The target is a glycosyltransferase from Escherichia coli, possibly just one domain of it: MNDSSRSFSVLMSLYYKEDPVYLDSCFASLANQLLLPTEIVCVFDGPLNAELESVVFKWSEKLNITIVRLPVNVGLGNALNNGLAHCSFDIVARMDSDDICLPERFQKQIPLFLVIKTLYC

The starting binder is this nanobody, numbered sequentially along its chain: QVQLQESGGGLVQPGGSLRLSCAASGTSISSLPMGWYRQAPGKERELVASIPKNGPPIYAESVEGRFTISRDNVKNTLYLQMNSLKPEDTAMYYCRDRRRDSWGQGTQVTVSS

Computed backbone of the complex, before any changes:
């Protein structure tokens, strides 16, 4: 049984021009977090090439990734709005495909949101 | 090409139980992140339960303690055991391959006297 008080989603969007090397590093930094994301919702904003899909599928072996496939590119804002509907948790951390996170990011950030939620809920 | 076929839905009285099955073909589900979703009339499709490749299952708060997601790798089948059913559990239930974003056709669950 998961502890929903510490659960959170990472939300990101990819499109065909993403750099697969940067994407690989982005996922590696997520896998190296001291507090791992409970899920990653990864929106394919239109079709991706085989190289990009291969990177996502590789990291799905270690990370709990949910893929949302959009048939056409609709743009970052619309893609993220679509992906948000697929997130399982109230706490959602946005991550760009080329971001690199320090190992302690979520360990430090997620408890702050939980404390705030408790005080005002 | 992944194909998912749900079964096991039906009419059941409040407090009853059902076990939904999702037979997969075209891929092994043994290492796939899978999920069950439901959609009641006039509502958005919502997560019921998901099972990651590694780690514990995730449940919607409304079903926690009553529903259990599991898989049988030999039969290549995902299950949803639903106990203590309530009228608000009435919905079309869908199986999802969360890696490929592939969905089954759904199976209807109706909880009514």
């Amino acid at each position: 049984m998961n502890d929903s008080s510490r659960s959170f989603s990472v939300l990101m969007s990819l499109y065909y021009k993403e750099d697969p090397v940067y994407l690989d590093s982005c996922f590696a930094s997520l896998a190296n977090q001291l507090l791992l994301p409970t899920e990653i919702v990864c929106v394919f904003d239109g079709p991706l090439n085989a190289e990009l899909e291969s990177v996502v599928f590789k990291w799905s072996e270690k990370l709990n990734i949910t893929i949302v496939r959009l048939p056409v590119n609709v743009g970052l804002g619309n893609a993220l709005n679509n992906g948000l509907a697929h997130c399982s948790f109230d706490i959602v951390a946005r991550m760009d495909s080329d971001d690199i996170c320090l190992p302690e990011r979520f360990q430090k950030q997620i408890p702050l949101f939980l404390v705030i939620k408790t005080l005002y809920c | 090409q992944v194909q998912l076929q749900e079964s096991g839905g039906g009419l059941v009285q409040p407090g009853g139980s059902l076990r939904l099955s999702c037979a997969a073909s075209g891929t092994s589900i043994s290492s796939l992140p899978m999920g069950w979703y439901r959609q009641a009339p006039g509502k958005e499709r919502e997560l019921v339960a998901s099972i990651p490749k590694n780690g514990p299952p995730i449940y919607a708060e409304s079903v926690e303690g009553r529903f259990t997601i599991s898989r049988d790798n030999v039969k290549n089948t995902l299950y949803l055991q639903m106990n203590s059913l309530k009228p608000e559990d009435t919905a079309m239930y869908y199986c999802r391959d969360r890696r490929r974003d592939s969905w089954g056709q759904g199976t209807q669950v109706t909880v009514s006297s």

Every structure and every change in binding here is a computational prediction, and none has been measured.

We begin with P57L in CDR2, together with R98E and D101R in CDR3. Compared with the starting design, this variant shows a predicted loss of affinity. It has no reliable pose, so we reason from the old contacts. The binder's Pro57 makes no steady contact, but its Arg98 hydrogen-bonds to the target's Asn64 and Thr66, and its Asp101 lies against the target's Ile67 and Arg69. Both charges are reversed, and placing one arginine beside another may be costly. The starting sequence remains our working design.

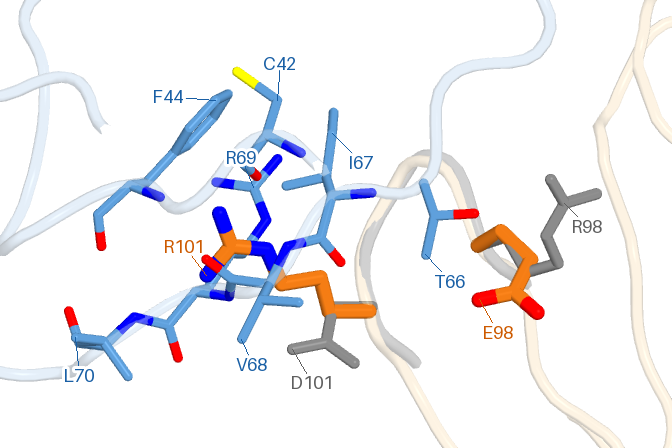
R98E and D101R on the earlier pose, near the target's Thr66 to Arg69, with old side chains gray, new ones orange and target residues blue. Here and below, any dashes link polar atoms that lie close in one sampled model; only those that persist from model to model count as bonds in the text.

After K53S, N54D and I58A, all in CDR2, the predicted affinity is lower, and the placement is uncertain. Lys53 forms a salt bridge with the target's Glu61, Asn54 hydrogen-bonds to that glutamate's backbone, and Ile58 rests on the target's Phe89. The variant trades a complementary charge for a potentially repulsive one and trims a hydrophobic contact, and either could matter.

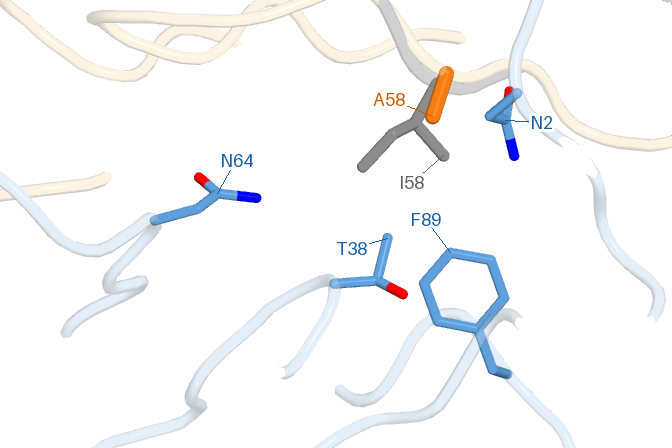
I58A on the earlier pose, near the target's Asn64 and Phe89.

The R96L variant looks like a worse binder than the working design in the prediction. Arg96, in CDR3, hydrogen-bonds to the target's His86 and the backbone of its Ile67. A leucine side chain can make neither bond, which may be why no clear pose emerges.

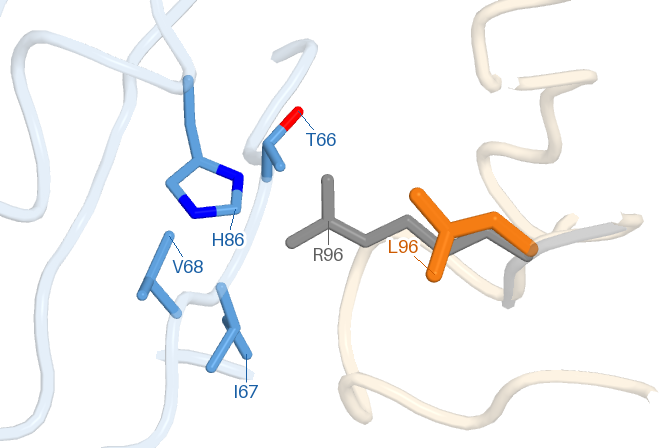
R96L on the earlier pose, beside the target's Ile67 and His86.

With Y59Q, in CDR2, the binder shows a computed loss of affinity and no dependable pose. Tyr59 has no steady contact with the target, so the contacts don't explain this result.

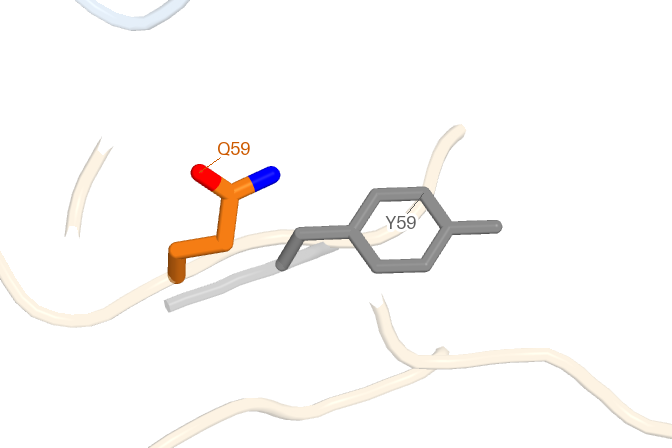
Y59Q, with no target residue close enough to draw.

After Y59F, R96G and D101E, the modelled affinity is lower, with the pose unresolved. Position 59 loses a hydroxyl, and the acid beside the target's Arg69 grows longer. Glycine removes the side chain that bonds to the target's Ile67 and His86, a plausible cause given R96L, though we can't separate the three.

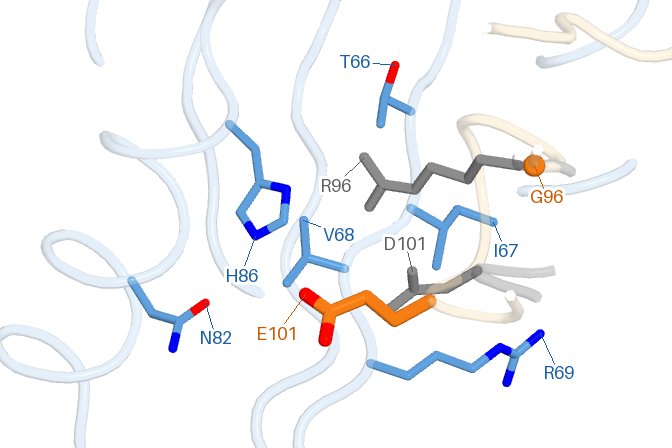
D101E and R96G on the earlier pose, near the target's Ile67, Arg69 and His86.

The N54F variant is predicted to be a better binder than the working design. Asparagine offered a hydrogen bond to the backbone of the target's Glu61. Phenylalanine instead spreads across Glu61, Lys62, Leu63 and Asn64, where a target helix gives way to a loop, and its backbone bonds to Asn64. The broad ring probably suits this stretch by covering more surface.

Nearby, the backbone of the binder's Lys53 also bonds to the target's Asn64. In CDR3, Arg98 loses its bond to Asn64 but gains a salt bridge with the target's Glu39, and Arg99 bonds to the target's Ser60. We carry N54F forward.

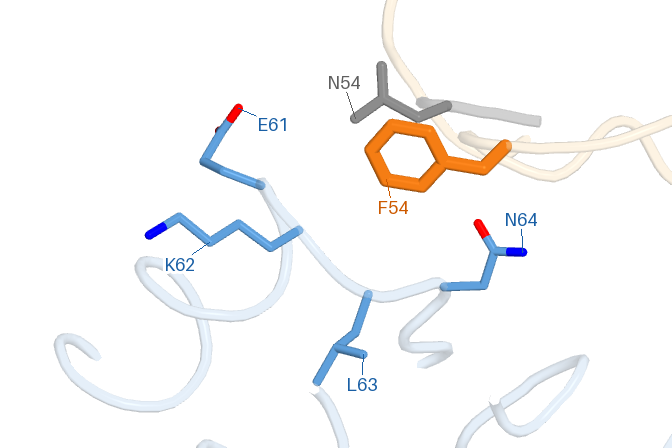
N54F beside the target's Glu61, Lys62, Leu63 and Asn64.

Compared with this working design, the binder carrying P52T, F54N and R98N shows a large predicted loss of affinity and cannot be placed with confidence. Pro52 only grazes the target's Asn64. The other substitutions take away the ring at 54 and the charge that pairs with the target's Glu39, and undoing N54F probably contributes.

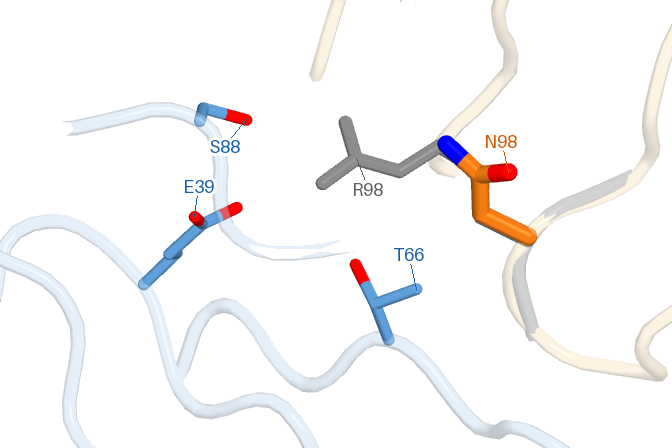
R98N on the earlier pose, near the target's Glu39 and Thr66.

After P52R, F54L and I58L, the computed affinity is much lower, and no pose is trustworthy. Arginine adds bulk near the target's Asn64, and leucine reshapes the contact with its Phe89. Leucine at 54 stays hydrophobic but lacks the flat ring, so shape may matter there.

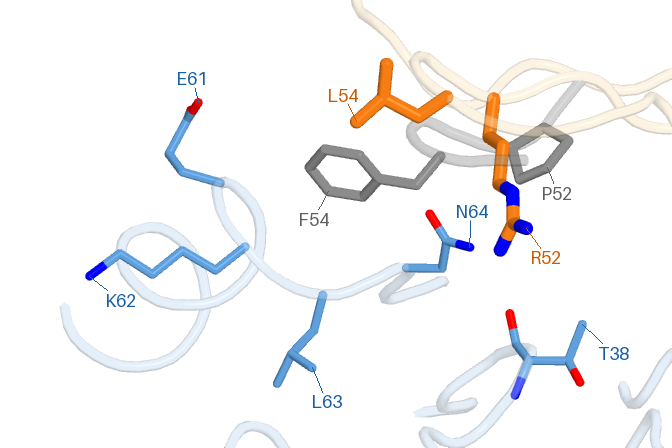
F54L and P52R on the earlier pose, near the target's Glu61 to Asn64.

The variant with K53N, F54T and D101F looks like a far worse binder in the model, with no settled pose. It gives up the lysine paired with the target's Glu61, shrinks the side chain at 54, and puts a bulky ring where aspartate meets the target's Ile67, Val68 and Arg69. Any of these could be responsible.

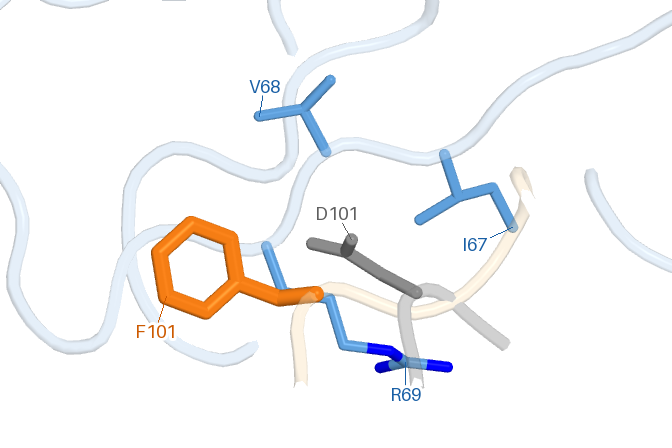
D101F on the earlier pose, beside the target's Ile67, Val68 and Arg69.

With D101A alone, the binder shows a steep predicted drop in affinity and an uncertain pose. Asp101 lies along the target strand and hydrogen-bonds to the backbone of Arg69. Alanine has no polar side chain, so the working design, as it stands, seems to depend on that aspartate.

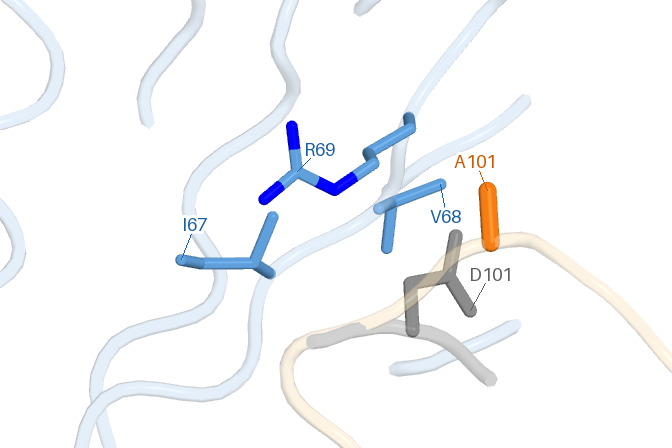
D101A on the earlier pose, beside the target's Ile67, Val68 and Arg69.

After F54S, the predicted affinity is much lower, and the binder has no convincing placement. Serine is too small to cover the target's Glu61 to Asn64 as phenylalanine does. This single substitution supports the idea that the ring's broad contact matters.

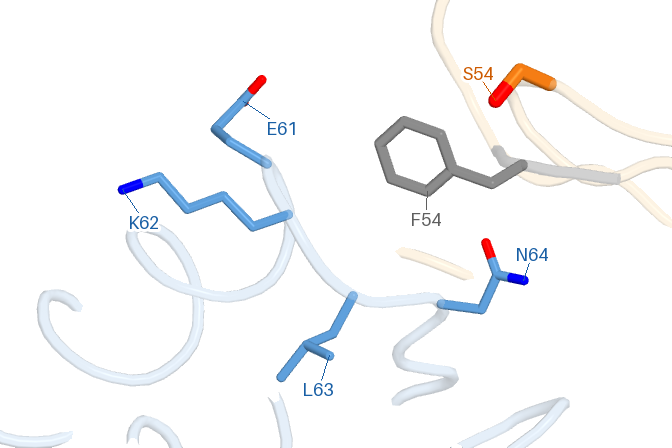
F54S on the earlier pose, beside the target's Glu61 to Asn64.

The variant with K53S, I58H and D101W is modelled as a far worse binder, again without a firm pose. Serine cannot form the salt bridge to the target's Glu61, histidine brings polarity against its Phe89, and tryptophan may crowd the strand around its Arg69. Their separate effects are unknown.

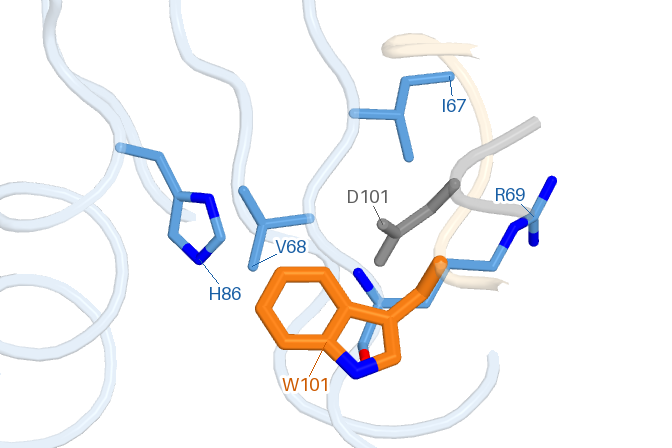
D101W on the earlier pose, near the target's Ile67, Arg69 and His86.

Compared with the working design, the binder carrying R98H, R99I and D101A shows a large predicted gain in affinity. His98 gives up the salt bridge to the target's Glu39, but still packs against and bonds to Thr66, and keeps the backbone pairing with Ile67. Ile99 loses arginine's polar links to the target's Ser60 and Glu61 while staying on Phe57, a natural partner for a hydrophobic side chain. Ala101 simply rests against the target's Arg69. Elsewhere, the binder's framework Tyr37 now meets the target's His86, and Arg96 packs against that histidine without its former hydrogen bond.

Remember that D101A alone was predicted to be very damaging, so its effect evidently depends on its neighbors. Perhaps a less charged CDR3 is easier to bury against the strand, and the aspartate becomes dispensable once the two arginines go. No substitution can take the credit alone, and we carry all three forward.

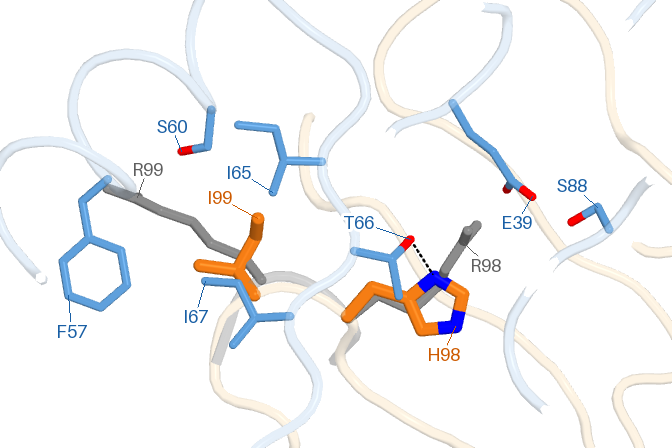
R98H and R99I near the target's Phe57, Thr66 and Ile67.

After P52K, R96Y and H98F, the computed affinity is much lower, and the pose is in doubt. Lysine replaces the compact proline against the target's Asn64. Tyrosine may not reproduce arginine's bond to the target's Ile67 backbone, and phenylalanine's ring cannot hydrogen-bond to its Thr66.

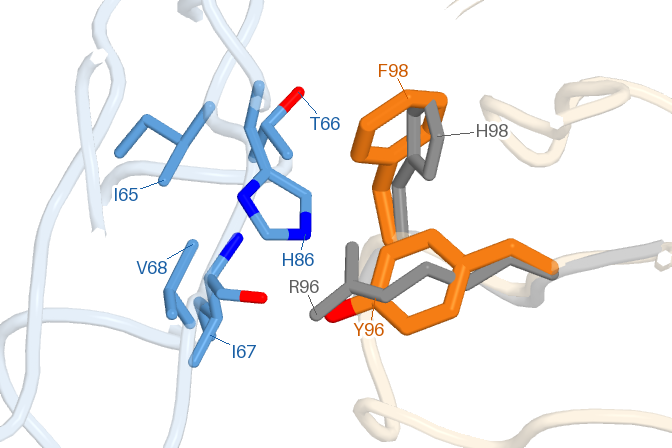
H98F and R96Y on the earlier pose, near the target's Thr66, Ile67 and His86.

The K53W variant looks like a far worse binder in the prediction, and no reliable pose appears. Lys53 both packs against the target's Glu61 and pairs with its charge. Tryptophan is bulky and neutral, so the lost salt bridge is a likely cause, consistent with the variants carrying serine or asparagine here.

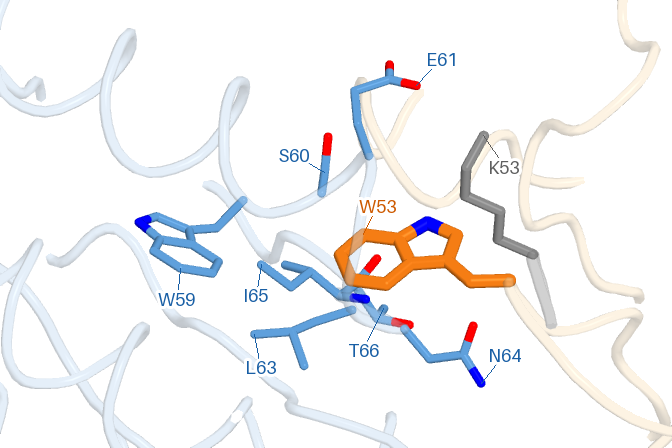
K53W on the earlier pose, near the target's Ser60, Glu61 and Asn64.

With F54I, I99L and R100T, the binder shows a large modelled loss of affinity and no clear placement. Arg100 only brushes the target's Arg69, and leucine changes the branching against its Phe57. Losing the ring at 54 is a natural suspect, though this variant doesn't isolate it.

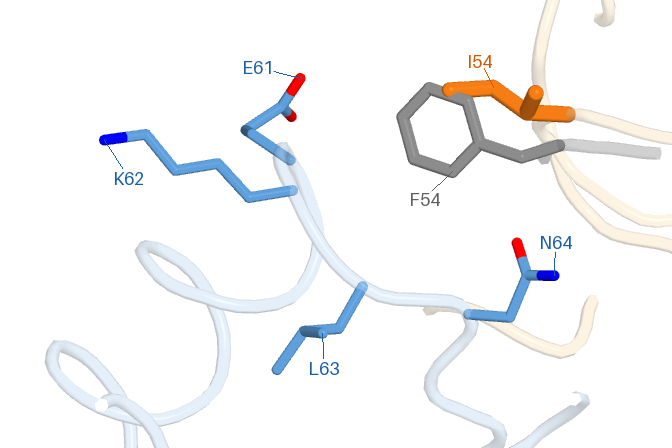
F54I on the earlier pose, beside the target's Glu61 to Asn64.

The best design overall carries N54F, R98H, R99I and D101A. It is predicted to bind far better than the start, with moderate confidence in its interface, and its sequence is: QVQLQESGGGLVQPGGSLRLSCAASGTSISSLPMGWYRQAPGKERELVASIPKFGPPIYAESVEGRFTISRDNVKNTLYLQMNSLKPEDTAMYYCRDHIRASWGQGTQVTVSS

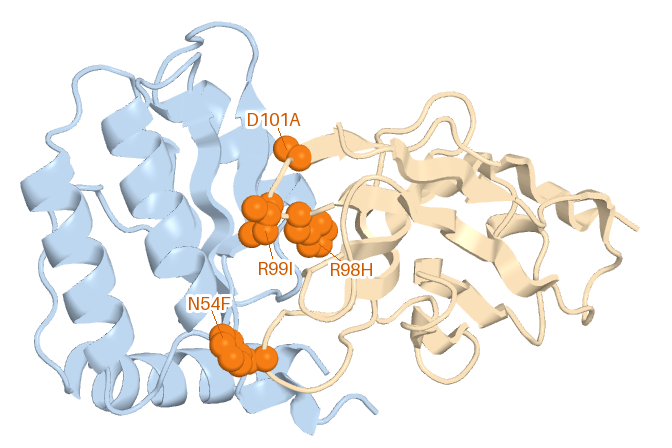
The final complex, with the target pale blue, the binder pale orange and side chains that differ from the start as orange spheres.

So what does this target want? In CDR2, the predictions favor a broad aromatic ring at 54 over the target's Glu61 to Asn64, and a positive charge at 53 for Glu61. The binder's Pro52 and Ile58 add packing against the target's Asn64 and Phe89, though neither was changed alone.

In CDR3, they favor Arg96 reaching the target's Ile67 backbone and His86. They also favor, as a set, a hydrogen-bonding histidine at 98 against Thr66 with its backbone paired to Ile67, a hydrophobic isoleucine at 99 on Phe57, and a small alanine at 101 beside Arg69.

The predictions argue against shrinking the ring at 54, removing the charge at 53 or 96, swapping Tyr59 for glutamine, or dropping Asp101 while the arginines at 98 and 99 remain.